Side-chain changes in a minibinder against triosephosphate isomerase

This site on triosephosphate isomerase from Thermoplasma acidophilum posed a largely polar problem. Much of it consists of loops, whose charged side chains and exposed backbone are already well served by water, and a binder has to make up for whatever hydration it displaces. The binder here was a helical protein of 67 residues that presented its third helix to the site.

Target sequence: MYTAIVNLKTYREATGANFTRFMEKFEPVQGKFELIFSPSLLDLEKAAKCGKFRFFAQHVDAEPYGAYTGHVPMDMMIDLGITGSILNHSERRLPRDTIINTLKKASKLDFTIVLCVENAEEAKYFREYEPDFIAYEPRDLIGGDVSVSTAKPEIIEDIVKIYEGTGTSVLVGAGIKTGEDVRRSIGLGARGILVASGVVKSADPTKSLNSLIELK

Starting binder: FEVDEEVIRRMNREDRAKFRELMAELERLEAEQAAGGGYQVKNKIAWVKKQIRRLMRLVDQRWARNN

A model of the two together, with the target as the first chain:
Amino acid sequence: MYTAIVNLKTYREATGANFTRFMEKFEPVQGKFELIFSPSLLDLEKAAKCGKFRFFAQHVDAEPYGAYTGHVPMDMMIDLGITGSILNHSERRLPRDTIINTLKKASKLDFTIVLCVENAEEAKYFREYEPDFIAYEPRDLIGGDVSVSTAKPEIIEDIVKIYEGTGTSVLVGAGIKTGEDVRRSIGLGARGILVASGVVKSADPTKSLNSLIELK
Amino acid sequence: FEVDEEVIRRMNREDRAKFRELMAELERLEAEQAAGGGYQVKNKIAWVKKQIRRLMRLVDQRWARNN
Repeated sequence: MYTAIVNLKTYREATGANFTRFMEKFEPVQGKFELIFSPSLLDLEKAAKCGKFRFFAQHVDAEPYGAYTGHVPMDMMIDLGITGSILNHSERRLPRDTIINTLKKASKLDFTIVLCVENAEEAKYFREYEPDFIAYEPRDLIGGDVSVSTAKPEIIEDIVKIYEGTGTSVLVGAGIKTGEDVRRSIGLGARGILVASGVVKSADPTKSLNSLIELK
Repeated sequence: FEVDEEVIRRMNREDRAKFRELMAELERLEAEQAAGGGYQVKNKIAWVKKQIRRLMRLVDQRWARNN
């Protein structure tokens, strides 16, 4: 079973008043991929009540309930029925100690962390803290037209090897636009993808997503 | 709590032994919770579920590498 995470970010097409209409474009599919959507913070409660798909937060904090103004505690996510989160995305990088504390807390809970890294050194650094997923998203390829599977295949292979024999699966992001990009990434040892604009900003998001998760 | 049966079929002897131990512990803890177990039981259940999911990913990765 592979994993596809659609990060909705804060794209107007998929947030707020448009969130429900956007999500209505998709149906749960039987196939080789588990589909996960990661909506904006203000849409998470609505998403959790839907129950049609698995939803992750885009960020989570290790801080508990309490005097933590502006934080989004992991315990609050769990209480909402949110079962995982993206962490350390390039658009919201975190100090290493913050990441470590969050991973340590998640390791004791049934809560999935998708840790974003920009290079093999970061991937190696966090290995001992046992993230559930590593999402490799090199900063120079994010939002561009060049797929990470074409531009940096040896780095994907290096990260896969770092986590070999662990319970951590590697996802690839950055420039994933076609089913060929997905097949190349899987051939390098990735177990899925993290995508955003390739689905959300597409003229036909349903068709775009299906082309990525329909492995020939 | 659901597990992928295809991944279970792909387990080697050591994985299957560990999986059976984790599932037996989960079943015991869930029975304890139903009988009025406290906060510590809830935490143990969460940790055991995490370990099962981690084992499932390990088996899936190994199978994909070898096939």

All structures and binding effects here are model predictions, and experiments might show something different. Each variant was compared with the parent sequence, meaning the best design up to that point.

1. Arg54→Thr and Arg57→Ser replaced two binder arginines that formed salt bridges with target Glu130 and Asp132, respectively. The variant gave a large loss in predicted affinity. It could not be placed reliably on the target. Short, neutral side chains probably lacked both the reach and the charge to engage these acidic residues, though the cost of each change could not be separated.

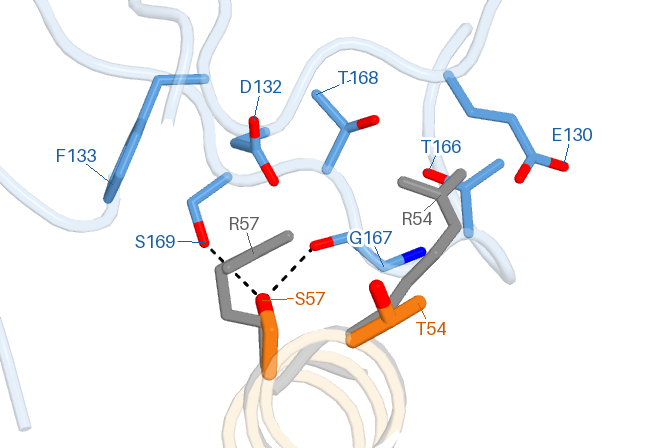
Arg54→Thr and Arg57→Ser, with old side chains in gray, new ones in orange, and target residues including Glu130, Asp132 and Gly167 in blue. Dashes in these pictures mark polar contacts in a single prediction; the text counts only contacts that most of the models share.

2. Arg54→Lys, Asp60→Ala and Gln61→Asp came together. Arg54 had paired with target Glu130 and Asp60 with target Arg191, while Gln61 hydrogen-bonded to the target's Ser169 and Thr168 backbone. Predicted binding went down sharply. With no dependable structure to inspect, the plausible explanation was that too many polar contacts had been disturbed at once.

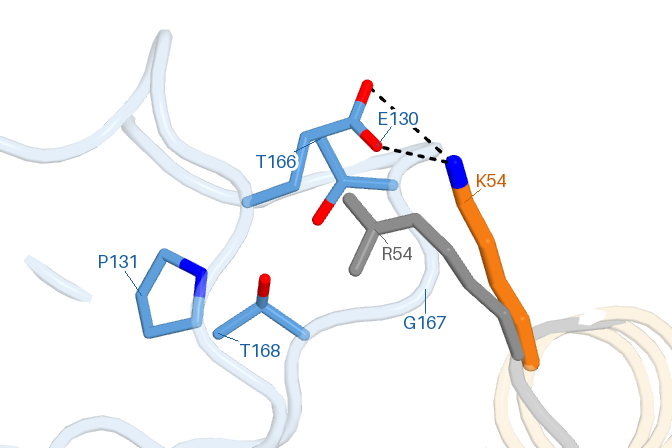
Arg54→Lys beside target Glu130, Pro131 and Thr166 to Thr168.

3. Leu58→Ile altered a binder residue lying against target Gly165 and Thr166. When it was modeled, the complex was slightly destabilized. Isoleucine touched Thr166 and Gly167 instead, and binder Lys50 lost contact with target Leu109. Branching closer to the backbone may have fitted this loop a little less well.

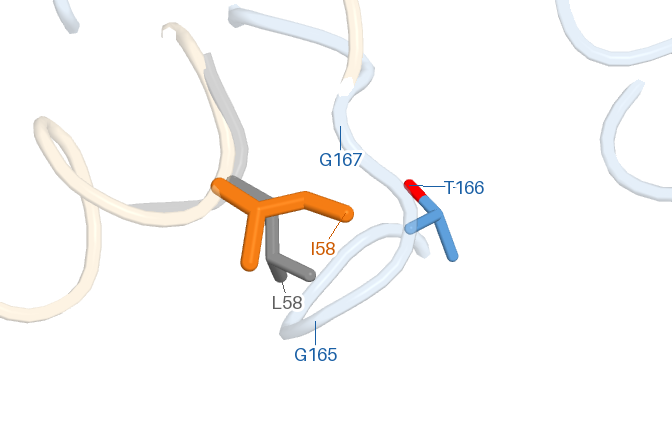
Leu58→Ile with target Gly165, Thr166 and Gly167.

4. Lys49→Arg exchanged one positive side chain for another where the binder rested against target Asp110. In the prediction, this neither helped nor hurt binding, and lysine was retained. Arginine made the same contact, suggesting that its guanidinium group had nothing extra to offer here.

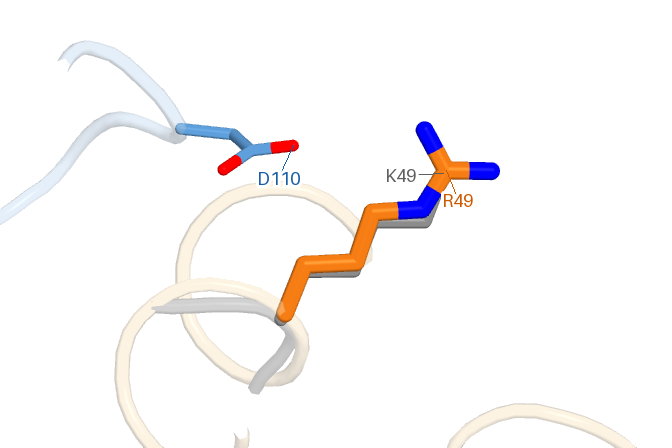
Lys49→Arg next to target Asp110.

5. Asp4→Ser changed a binder loop residue that only grazed target Met1. The computed affinity hardly moved, and the change was not kept. Serine had no persistent partner on the target, and although binder Arg54 lost some packing against target Glu130, position 4 seemed too peripheral to matter much.

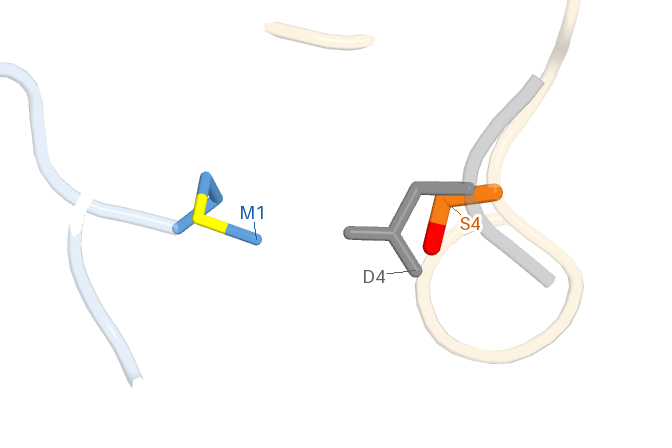
Asp4→Ser near target Met1.

6. Lys50→Met was combined with Gln51→Arg. Lys50 had formed a salt bridge with target Asp132 and hydrogen bonds to the backbone of Ala106 and Phe111, whereas Gln51 merely brushed target Ser107. The variant showed a large predicted loss of affinity. The binder shifted, bringing Met50 against target Thr83 and Asp110, while Arg51 paired with Asp110 and binder Arg53 lost that bridge. Removing the lysine's ammonium group may have released an anchor, though the new arginine could also have favored the shift.

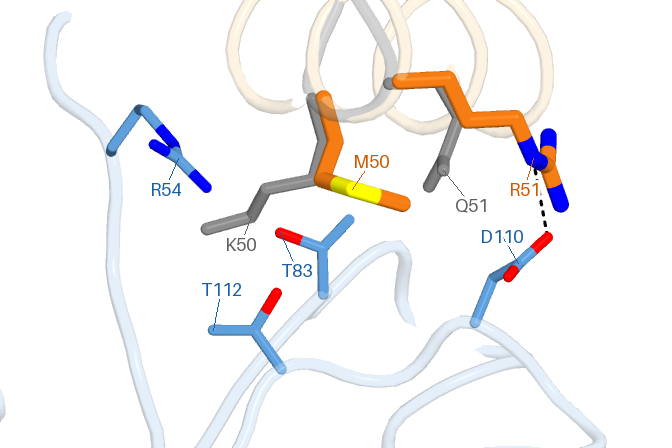
Lys50→Met and Gln51→Arg, with the old binder overlaid on the new pose, near the target's Arg54, Thr83, Asp110 and Thr112.

7. Ala35→Arg lay in the binder's second helix, where alanine made no lasting contact with the target. Predicted binding stayed about where it was, so the parent sequence stood. Arginine found no partner either, consistent with a position outside the interface. A hydrogen bond from binder Gln61 to target Ser169 disappeared without evident cost.

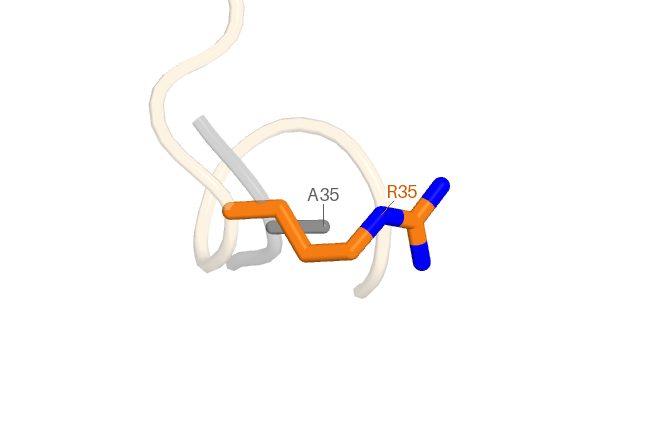
Ala35→Arg, with no target residue near enough to be drawn.

8. Lys50→Trp, Arg57→Thr and Arg65→Lys changed three basic residues, the first two paired with target Asp132 and the third with target Glu164. The modeled complex was strongly destabilized, and no trustworthy arrangement emerged. Depriving Asp132 of both positive partners was a likely cause, perhaps compounded by the bulk of tryptophan.

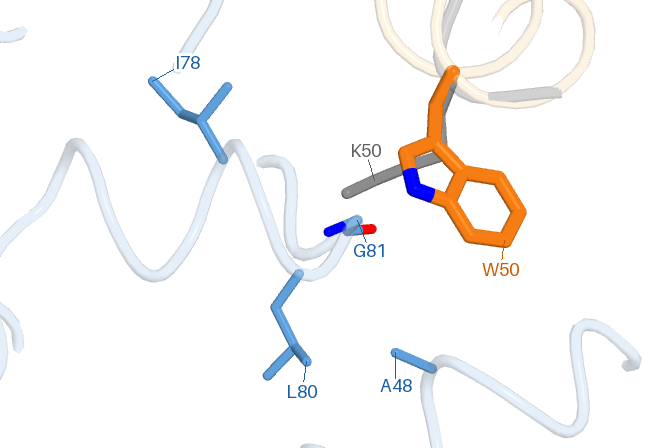
Lys50→Trp, with the old binder overlaid on the new pose, near target Ala48, Ile78, Leu80 and Gly81.

9. Arg57→Val and Leu58→Tyr altered neighboring residues. Besides its salt bridge, Arg57 had hydrogen-bonded to the target backbone at Asp132 and Gly167, and Leu58 had leaned on Gly165 and Thr166. Together the changes hurt predicted binding. Valine kept only a packing contact with Gly167, and tyrosine one with Gly165. Binder Arg54 gained hydrogen bonds to target Thr166 and Thr168, but these apparently did not make up for what was lost.

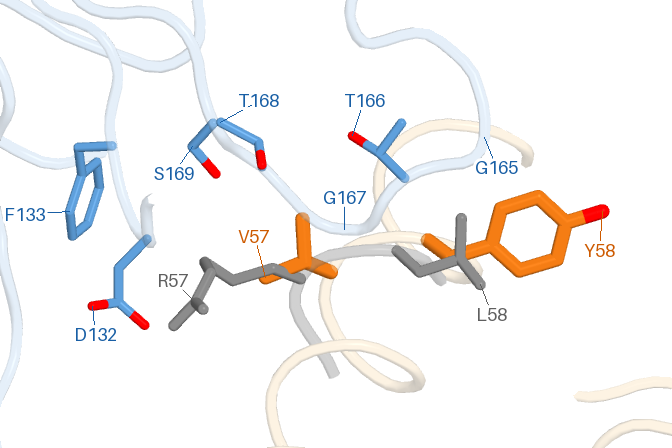
Arg57→Val and Leu58→Tyr with target Asp132, Phe133 and Gly165 to Ser169.

10. Leu58→Ala and Gln61→Asn shortened the leucine beside target Gly165 and Thr166 and the glutamine bonded to target Thr168 and Ser169. Under these changes, predicted affinity moved upward, and the variant became the parent sequence. Asn61 preserved the glutamine's hydrogen bonds, Ala58 only skimmed the loop, and binder Arg57 settled against target Gly167. Shorter side chains may have let the helix seat more comfortably, with less flexibility to give up on binding.

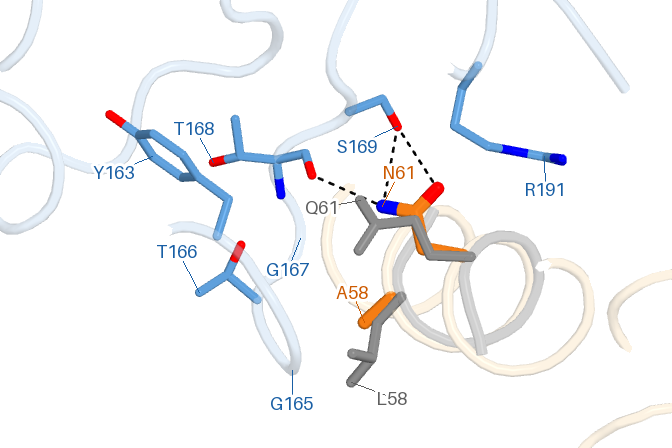
Leu58→Ala and Gln61→Asn with target residues including Thr166, Gly167, Thr168, Ser169 and Arg191.

11. Ala64→Tyr put an aromatic ring where a methyl group had touched target Arg191. The variant brought a slight gain in predicted affinity and was carried forward. Tyrosine kept that contact, reached target Tyr2 and hydrogen-bonded to the backbone of Met1. It probably helped by covering surface beyond alanine's reach while still offering a polar group.

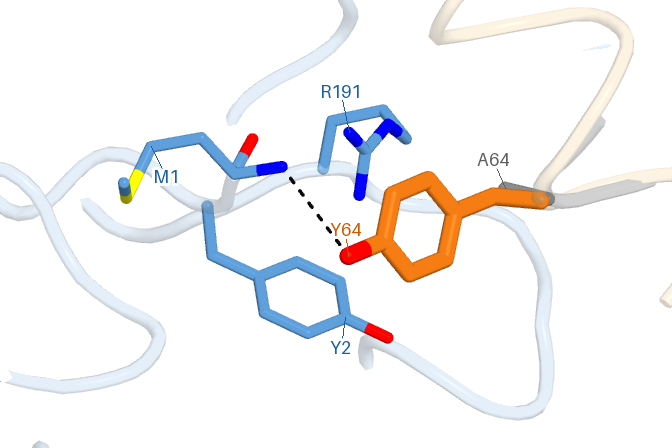
Ala64→Tyr with target Met1, Tyr2 and Arg191.

12. Asn43→Lys, Trp47→Tyr and Gln51→Arg changed three residues in glancing contact with the target helix around Ser107 and Lys108. Predicted binding went up slightly, and all three entered the parent sequence. Lys43 and Tyr47 remained marginal, and Arg51 had no stable partner, so the local contacts did not explain the gain. It may have been indirect, since binder Arg54 acquired hydrogen bonds to the target's Thr168 and Pro131 backbone, and binder Tyr64 came to rest on target Met1.

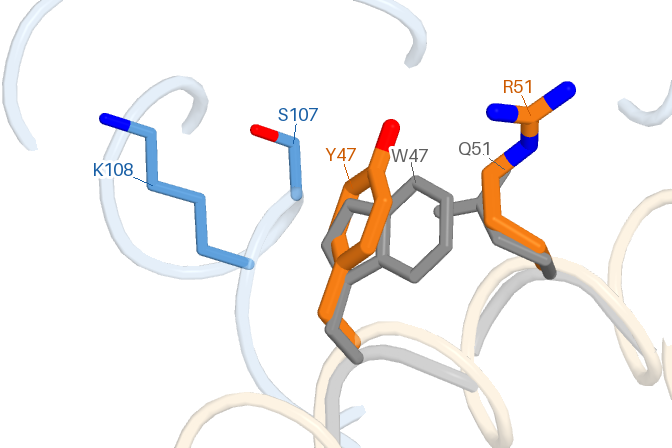
Trp47→Tyr and Gln51→Arg near target Ser107 and Lys108.

13. Arg20→Asp and Asn61→Glu introduced two acids. Arg20 had no regular target contact, while Asn61 by now hydrogen-bonded to the target's Ser169, Arg191 and Thr168 backbone. When the pair was modeled, the complex was greatly destabilized. Glu61 lay against Arg191 without forming a salt bridge, and the asparagine's hydrogen bonds were gone. A longer side chain unable to donate a hydrogen bond was the likely problem, although an effect of Asp20 could not be excluded.

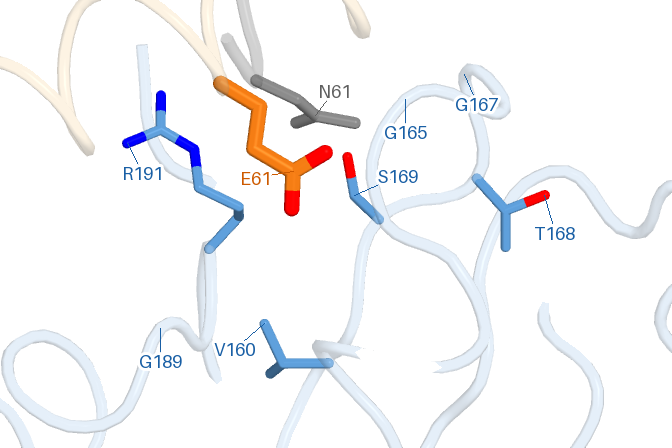
Asn61→Glu with target residues including Thr168, Ser169 and Arg191.

14. Ala46→Tyr, Arg54→His and Arg65→Lys were spread along the third helix. Ala46 had touched target Leu109, Arg54 had hydrogen-bonded to target Glu130, Pro131 and Thr168, and Arg65 had paired with target Glu164. The combination badly hurt computed binding. Tyr46 spread over target Lys108 to Asp110 and Lys65 kept the salt bridge, while His54 traded the arginine's hydrogen bonds for one to target Asp132. Binder Lys50 also lost its bond to target Ala106. Histidine's shorter reach, crowding by tyrosine, or both could have been responsible.

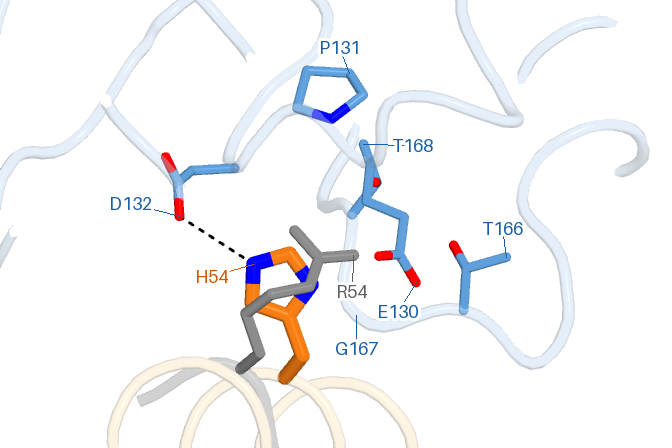
Arg54→His with target Glu130 to Asp132 and Thr166 to Thr168.

15. Lys49→Trp and Asn61→Thr replaced the lysine beside target Asp110 and the asparagine linking target Thr168, Ser169 and Arg191. Predicted affinity moved far downward. Tryptophan still met Asp110, but threonine only rested against Arg191, and binder Tyr64 lost its hold on target Met1. Threonine was probably too short to reproduce the amide's bonds, though the tryptophan may have contributed.

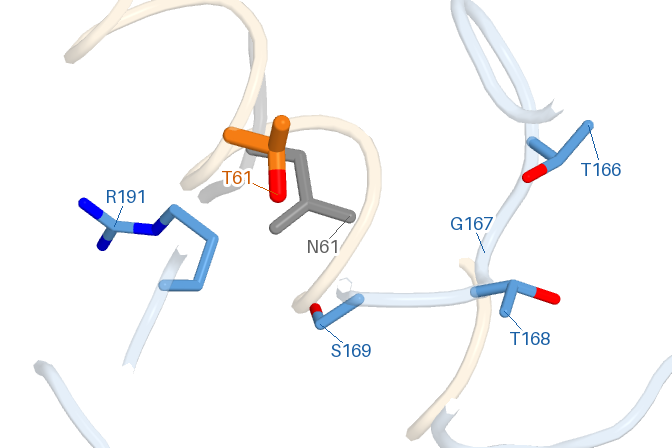
Asn61→Thr with target Thr166 to Ser169 and Arg191.

16. Asn61→Gln restored the starting residue, adding one methylene to the side chain bonded to target Thr168, Ser169 and Arg191. The variant gave a large loss in predicted affinity. Glutamine kept the bonds to Thr168 and Ser169 but only touched Arg191. Farther along the helix, binder Lys49, Lys50 and Arg53 lost packing against target Leu109 and Asp110, suggesting that the extra length disturbed how the helix sat. This single change showed that asparagine mattered to the prediction in this background, while the contribution of Ala58 remained unresolved.

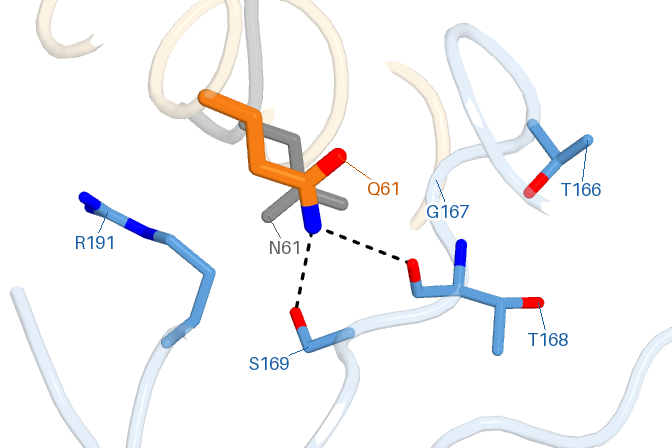
Asn61→Gln with target Thr166 to Ser169 and Arg191.

The best design was variant 12, which carried Asn43→Lys, Trp47→Tyr, Gln51→Arg, Leu58→Ala, Gln61→Asn and Ala64→Tyr. It was predicted to bind far better than the starting sequence, and its interface was modeled with confidence.

Final binder: FEVDEEVIRRMNREDRAKFRELMAELERLEAEQAAGGGYQVKKKIAYVKKRIRRLMRAVDNRWYRNN

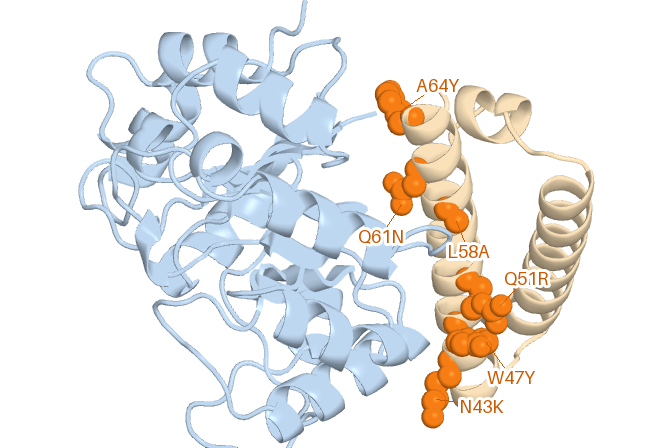
The whole final complex, with the target in pale blue, the binder in pale orange, and side chains that differ from the start as orange spheres.

For this target, the predictions favored a helix with long, positive side chains at binder positions 50, 53, 54 and 57. Lys50 and Arg57 shared target Asp132 and also bonded to nearby backbone, Arg53 paired with target Asp110, and Arg54 spanned the target loops bearing Glu130 and Thr168. Toward the end of the helix, binder Asp60 and Arg65 complemented target Arg191 and Glu164. Between them, the predictions clearly preferred the compact amide of asparagine at 61, accompanied by alanine at 58, and slightly preferred tyrosine to alanine at 64.

They disfavored glutamine at 61 in the final background, along with the variants carrying glutamate or threonine there. Every variant that replaced Lys50, Arg54 or Arg57 also fared worse, although each included other changes. Neither isoleucine nor the combination containing tyrosine improved on leucine at 58, while arginine for lysine at 49 and the single changes away from the interface helix made little predicted difference.